# Designing a nanobody against a MarR-type protein

The target is an HTH marR-type domain-containing protein, a member of a family of helix-turn-helix DNA-binding proteins.

Target sequence, possibly one domain of the protein: MDYRHLFRQMGIISRQAMMNMNHEASQYNLDNNLFLILIRIVEHEGLNQSQLSHMVKIDKTTLSRSLRKLEDKGFITKKVNSKNKKFKELFPTTKALHIYDRLIGFETIYIQSVMKNLTSSELFQLEAILNKIENSQ

Starting nanobody (VHH): EVQLVESGGGLVQAGGSLRLSCVASGIDVRTTALAWYRQPPGNERDWVATIFRRGADYADSVKGRFTVSRDNAKNTLYLQMNSLEPEDTATYYCWDYLNRIWGQGTLVTVSS

Computed backbone of the complex, before any changes:
């Protein structure tokens, strides 16, 4: 079995998915790092910057610049933590939630399109295979 | 399973008040971004208000008249509607952004 072909196919599939998501996100001025960060903030209201940095694996300096851009664009707000006033918690705005809806809606349609020819059995097998590969890293 | 069930709709005269309820199951209203939307007859759904873990946001058309709140013990989201106008006539829906689930809706009719 030529495993090189399989890994190259996985890379192409992943790159195509990210290209489609970036194209959709770009119309909202959410380049690759920004839409990924925003999604995490929507899904996990109240994270501080340190928690978010660990979640998204982006260094704190780069993340700080990205958060400033998101705040300036009206996607997030920062609120003082009620228990420790030195920490700011990150919250999405209603604008962000509405764009999140559009992005997740687009993602759902994209997933359905690329998975439409797979049976339920094949989907379960694929998940198990991907988990084994991921656990080897 | 996530479910949202709205209630409290009805017929009310202009200038009146009504409180809508959205009872949630399968989620915790304290930690979930929830919203009220409304669909006037023959029109698309319009955003009304959003409640976050800390704070709320409102459409300009309802600011000062509508208040969103929650009762954590009952796992329920409320929409207090005051100074109702005929333009507020719509079916009101509760929306969960993360699970992408609508409630069934509750009809509010405001008569002149």
């Amino acid at each position: 079995m030529d495993y090189r072909h399989l890994f190259r196919q996985m890379g192409i599939i992943s790159r195509q998915a990210m290209m489609n998501m970036n194209h959709e996100a770009s119309q909202y001025n959410l380049d690759n790092n920004l839409f990924l960060i925003l999604i995490r903030i929507v899904e996990h209201e109240g994270l501080n910057q340190s928690q978010l940095s660990h979640m998204v694996k982006i260094d704190k300096t780069t993340l700080s610049r990205s958060l400033r851009k998101l705040e300036d664009k009206g996607f997030i707000t920062k609120k003082v933590n009620s228990k420790n006033k030195k920490f700011k918690e990150l919250f999405p705005t209603t604008k962000a939630l509405h764009i999140y809806d559009r992005l997740i809606g687009f993602e759902t349609i994209y997933i359905q399109s690329v998975m439409k020819n797979l049976t339920s059995s094949e989907l379960f097998q694929l998940e198990a295979i991907l988990n084994k590969i991921e656990n080897s890293q | 399973e996530v479910q949202l069930v709205e209630s409290g709709g009805g017929l009310v005269q202009a200038g009146g008040s009504l409180r809508l309820s959205c009872v949630a199951s399968g989620i915790d209203v304290r930690t979930t971004a929830l919203a009220w939307y409304r669909q006037p007859p023959g029109n698309e759904r319009d955003w009304v208000a959003t409640i976050f873990r800390r704070g709320a946001d409102y459409a300009d058309s309802v600011k000062g008249r509508f208040t969103v709140s929650r009762d954590n013990a009952k796992n329920t989201l409320y929409l207090q509607m005051n100074s109702l106008e005929p333009e507020d006539t719509a079916t009101y829906y509760c929306w969960d952004y993360l699970n992408r689930i609508w409630g069934q809706g509750t009809l509010v009719t405001v008569s002149s």

The target site considered here includes V42, E43, T94, L97, H98, Y100, D101, I104 and G105 in helices, K79, F91 and P92 in strands, and E45 and T93 in loops. Numbering is sequential along each chain and follows no antibody scheme. All structures and effects on binding are computed rather than measured.

Each mutant is made from, and compared with, the working design, meaning the best so far. The starting nanobody has no reliable placement on the target, so the contacts of its binding loops, CDR1 to CDR3, are unknown.

1. Problem: R100→W replaces a positive side chain in the binder's CDR3 with a large aromatic one. Does that help? Solution: Predicted affinity is lower. The mutant has no reliable placement either, so contacts cannot explain the loss, and R100 stays.

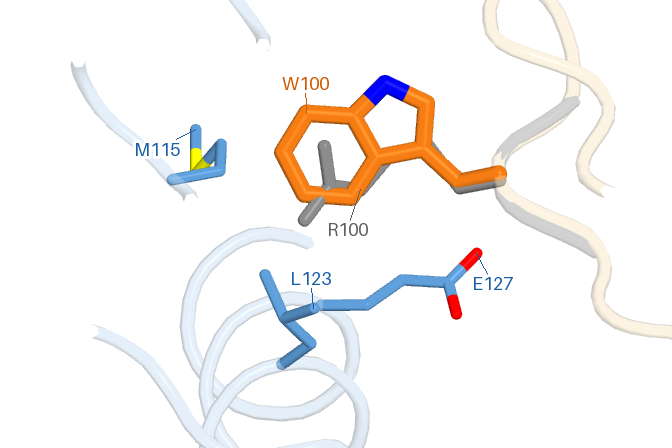
R100→W is shown superimposed near target M115, L123 and E127, with the old side chain gray, the new one orange and target residues blue. In every panel, a dashed line is a polar contact in that particular model; the text counts only contacts that most of the models share.

2. Problem: What happens when L98→R puts a positive charge in place of a hydrophobic CDR3 side chain? Solution: The mutation is predicted to be deleterious. The binder's position remains too uncertain to suggest a cause, and leucine is kept.

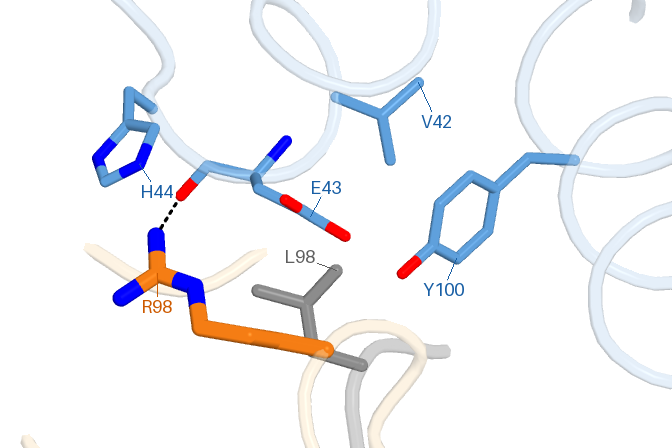
L98→R is shown with target V42, E43, H44 and Y100.

3. Problem: G55→R gives a CDR2 glycine a long, charged side chain. How does this mutant fare? Solution: Computed binding goes down, and G55 stays. The loop may need glycine's backbone freedom, but there is no trustworthy complex to support that idea.

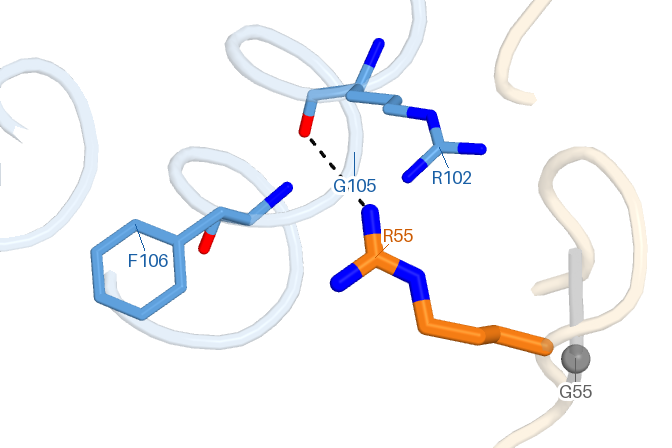
G55→R is shown superimposed near target R102, G105 and F106.

4. Problem: R53→T trades a CDR2 arginine for a short, uncharged polar residue. What follows? Solution: The change is predicted to be neutral and is not carried forward. Neither version settles convincingly on the target, so this says little about the position's role in a formed interface.

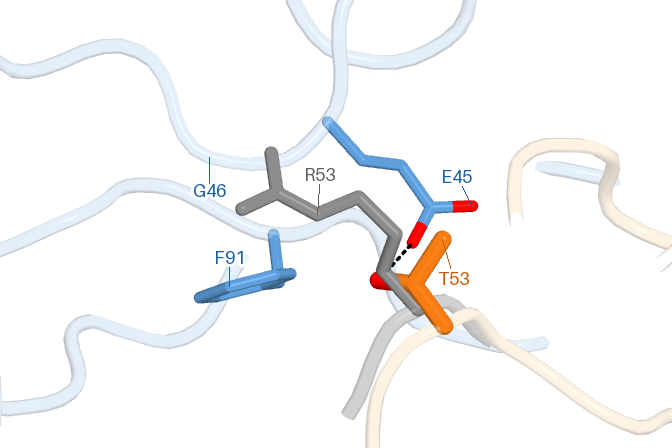
R53→T is shown with target E45, G46 and F91.

5. Problem: F52→V replaces an aromatic ring in CDR2 with a small, branched hydrophobic group. Which way does computed binding move? Solution: It goes up, and this mutant becomes the working design. The binder now has a defined pose, with V52 just grazing target E45 and L97. Since those contacts are so light, the benefit probably comes from removing a ring that obstructed the loop's approach.

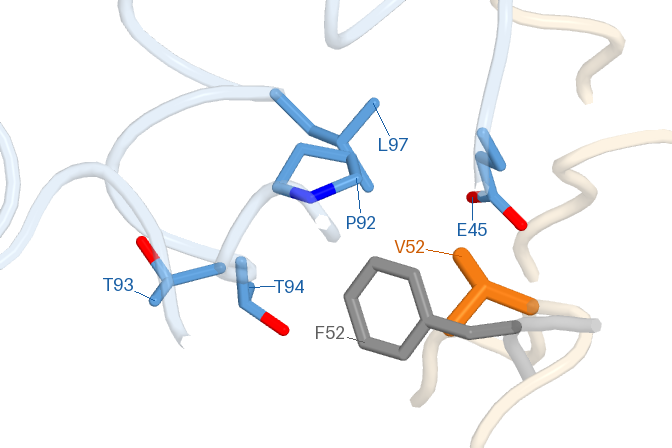
F52→V is shown with target E45, P92, T93, T94 and L97.

6. Problem: In this pose, binder R53 lies against target E45 and hydrogen-bonds to its backbone. What does R53→F do? Solution: It brings a large predicted loss, so R53 stays. The pose becomes uncertain again. Phenylalanine cannot donate that hydrogen bond, and its rigid ring may fit poorly beside an acidic residue. Threonine was tolerated earlier, but in a design with no defined interface to disturb.

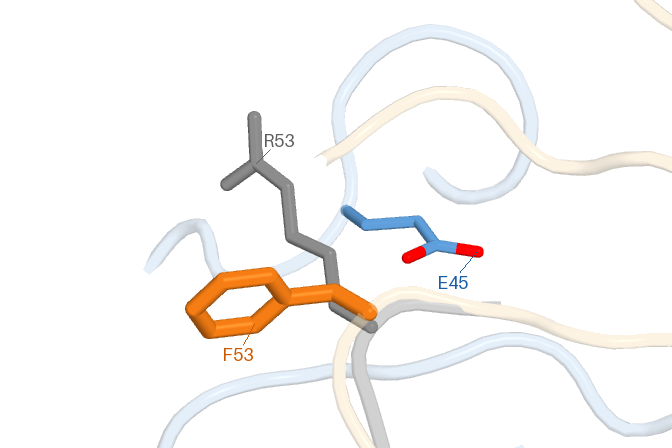
R53→F is shown superimposed near target E45.

7. Problem: D57 in CDR2 rests against target T94 and forms a hydrogen bond with it. What is the effect of D57→V, similar in size but nonpolar? Solution: Predicted affinity is far lower, and aspartate is retained. The mutant cannot be placed reliably, which suggests that this spot needs polarity or charge that valine cannot supply.

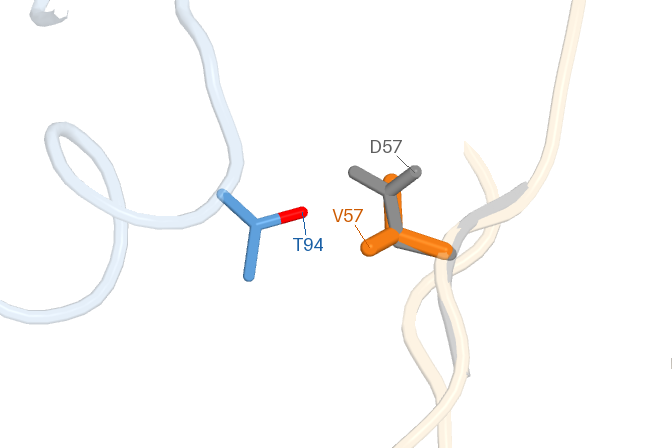
D57→V is shown superimposed near target T94.

8. Problem: R54 in CDR2 contacts target F91 and hydrogen-bonds to the backbone of target P92. How does R54→M, still flexible but uncharged, compare? Solution: The mutation is predicted to be beneficial and joins V52 in the working design. M54 lies against target K79 and F91. Methionine plausibly suits the aromatic ring while avoiding repulsion from the lysine. Elsewhere, binder T50 gains contact with target T94, and binder V52 settles onto target T94 and L97. Binder W47 loses contact with target T94, and the hydrogen bonds from binder D57 to target T94 and from binder R100 to the target D101 backbone disappear. The gain may therefore reflect a wider adjustment of the fit.

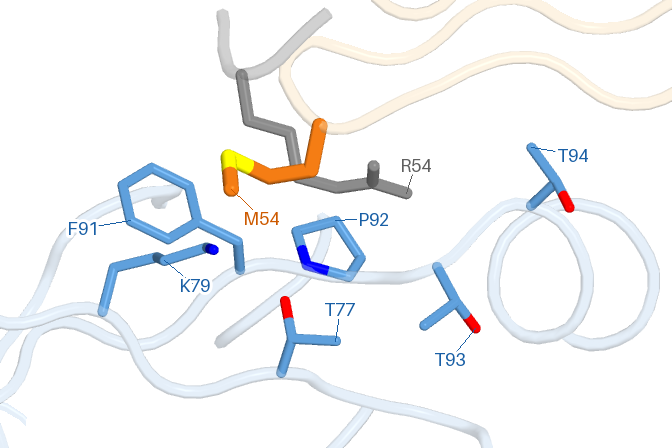
R54→M is shown with target K79, F91, P92 and their neighbours.

9. Problem: Binder L98 now sits against the acidic target residue E43. What does L98→R do in this setting? Solution: Computed binding falls sharply, and leucine stays. R98 keeps the contact with target E43 and adds a hydrogen bond to its backbone. Binder T50 reaches target L97 and binder Y97 reaches target Y100, while binder W95 parts from target D101. These contacts do not readily explain the loss, though confining a long, charged side chain here may cost more than it returns.

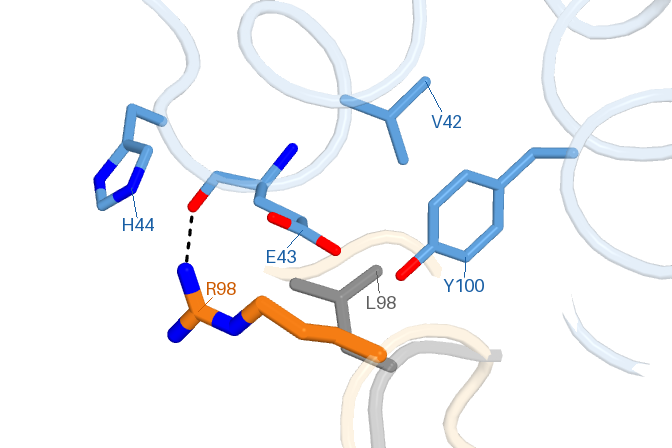
L98→R is shown beside target V42, E43, H44 and Y100.

10. Problem: Binder R100 forms a salt bridge with target D101 and leans on target I104. What comes of shortening it to a hydrophobic residue with R100→V? Solution: The result is a large predicted loss, and R100 is kept. No dependable pose remains. Valine cannot pair with aspartate, and tryptophan also fared worse at this position, so arginine's charge and reach probably matter.

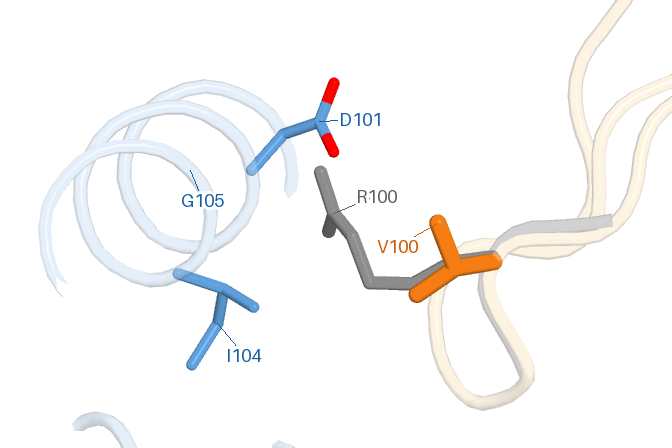
R100→V is shown superimposed near target D101, I104 and G105.

11. Problem: Binder M54 touches target K79 and F91. What if M54→Y puts an aromatic ring there? Solution: Predicted affinity is higher, and Y54 enters the working design. Tyrosine keeps the same partners, while binder V52 gains contact with target T93. The ring likely offers a broader surface to the target's phenylalanine and to the hydrocarbon stem of its lysine, still without a positive charge.

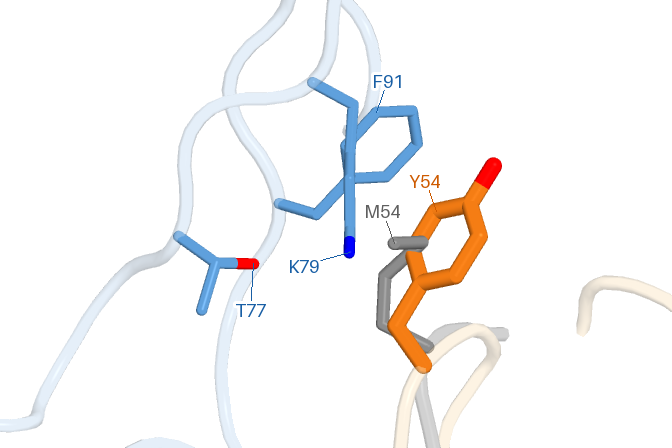
M54→Y is shown with target T77, K79 and F91.

12. Problem: Binder D57 still contacts target T94, now without a hydrogen bond. How does the larger, hydrophobic side chain of D57→L fare? Solution: It is predicted to be strongly deleterious, so aspartate remains. As with valine, the binder's placement becomes uncertain. The earlier hydrogen bond is thus unlikely to be the whole story, and aspartate's charge or compact polar shape may be what counts.

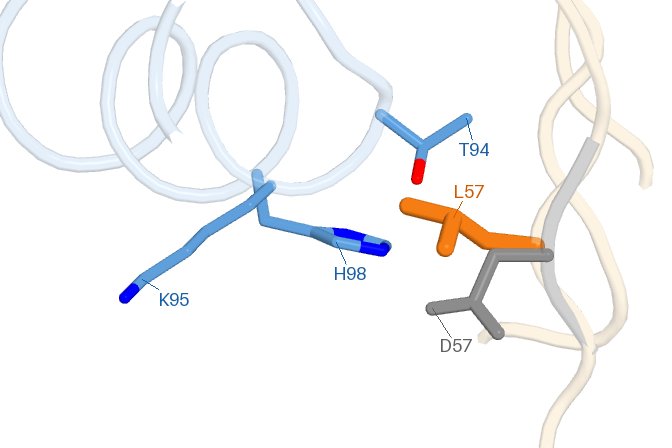
D57→L is shown superimposed near target T94, K95 and H98.

13. Problem: D57→G removes the binder side chain that touches target T94 altogether. What is the result? Solution: Computed binding goes down steeply, and the working design is unchanged. G57 makes only glancing contact with target T94. Crowding alone cannot account for all the losses here, so aspartate appears to contribute something of its own.

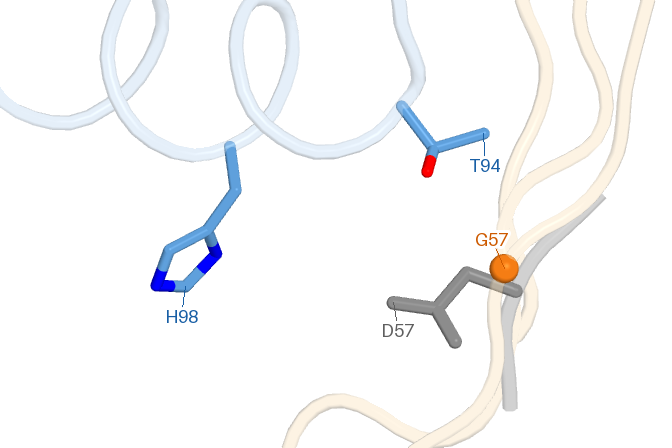
D57→G is shown with target T94 and H98.

14. Problem: L98→T makes the CDR3 residue against target E43 smaller and more polar. Does it matter? Solution: Predicted affinity is about the same, and L98 is kept. T98 touches target V42, E43 and Y100, while binder W95 loses contact with target D101. That contact also vanished with arginine, so its loss probably does not explain that earlier result. Arginine's length or charge is the likelier cause.

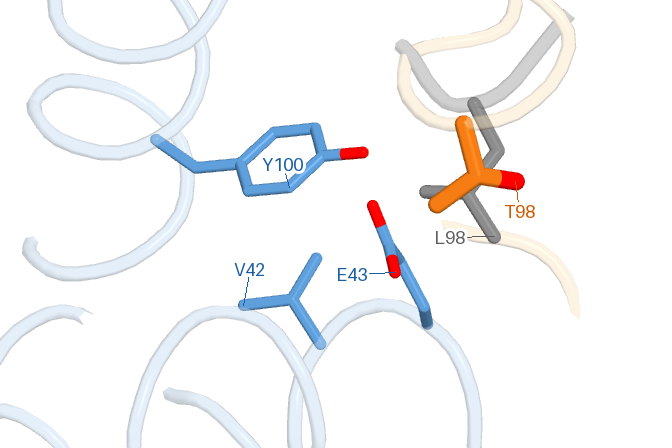
L98→T is shown with target V42, E43 and Y100.

15. Problem: Y97 in the binder's CDR3 lies against target L97 and D101. What happens when Y97→F removes its hydroxyl? Solution: The mutation is predicted to be neutral, and tyrosine stays. F97 keeps the same partners, suggesting that the ring does the work. Binder W47 and T50 gain hydrogen bonds to target H98, and T50 also presses against it, yet these additions bring no clear predicted gain.

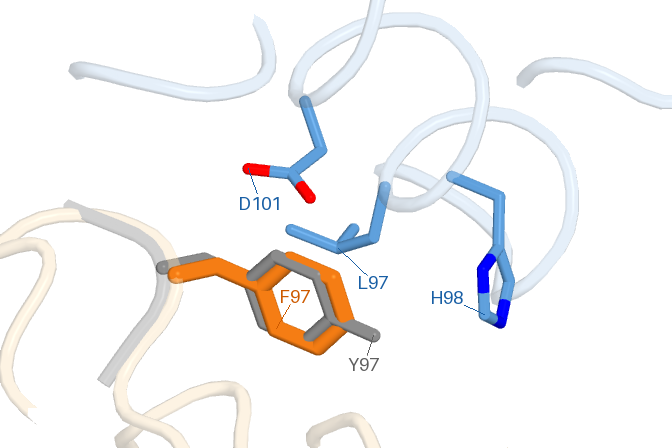
Y97→F is shown with target L97, H98 and D101.

The best design overall carries F52→V/R54→Y. Its predicted affinity is far higher than that of the starting nanobody, and its interface is modelled with moderate confidence.

Final sequence: EVQLVESGGGLVQAGGSLRLSCVASGIDVRTTALAWYRQPPGNERDWVATIVRYGADYADSVKGRFTVSRDNAKNTLYLQMNSLEPEDTATYYCWDYLNRIWGQGTLVTVSS

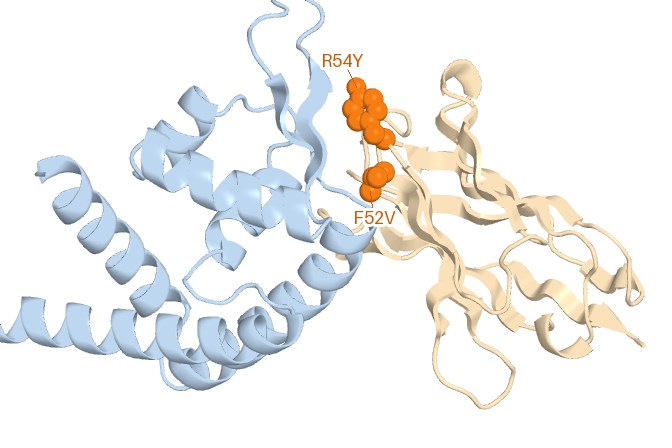
The final complex is shown with the target pale blue, the binder pale orange and the side chains changed by F52→V/R54→Y as orange spheres.

The predictions favor a binder whose CDR2 fits closely against the target's strand residues and the adjoining helix. Binder position 52 does better with a small hydrophobic side chain, which sits on target T93, T94 and L97. Position 54 prefers an uncharged side chain against target K79 and F91, with tyrosine the best of those tried. Binder R53, which ends up against target F91, and binder D57, against target T94, are worth keeping.

In CDR3, the predictions favor arginine at position 100 to pair with target D101 and cover target I104. Binder position 97 accepts tyrosine or phenylalanine, and position 98 leucine or threonine. Binder A33 in CDR1, W47 in the framework and W95 in CDR3 touch target L97, H98 and D101 respectively, but their preferences are untested. The binder choices to avoid are phenylalanine at 52 or 53, valine, leucine or glycine at 57, a hydrophobic residue at 100, and arginine at 54, at 98 or, on weaker evidence, at 55.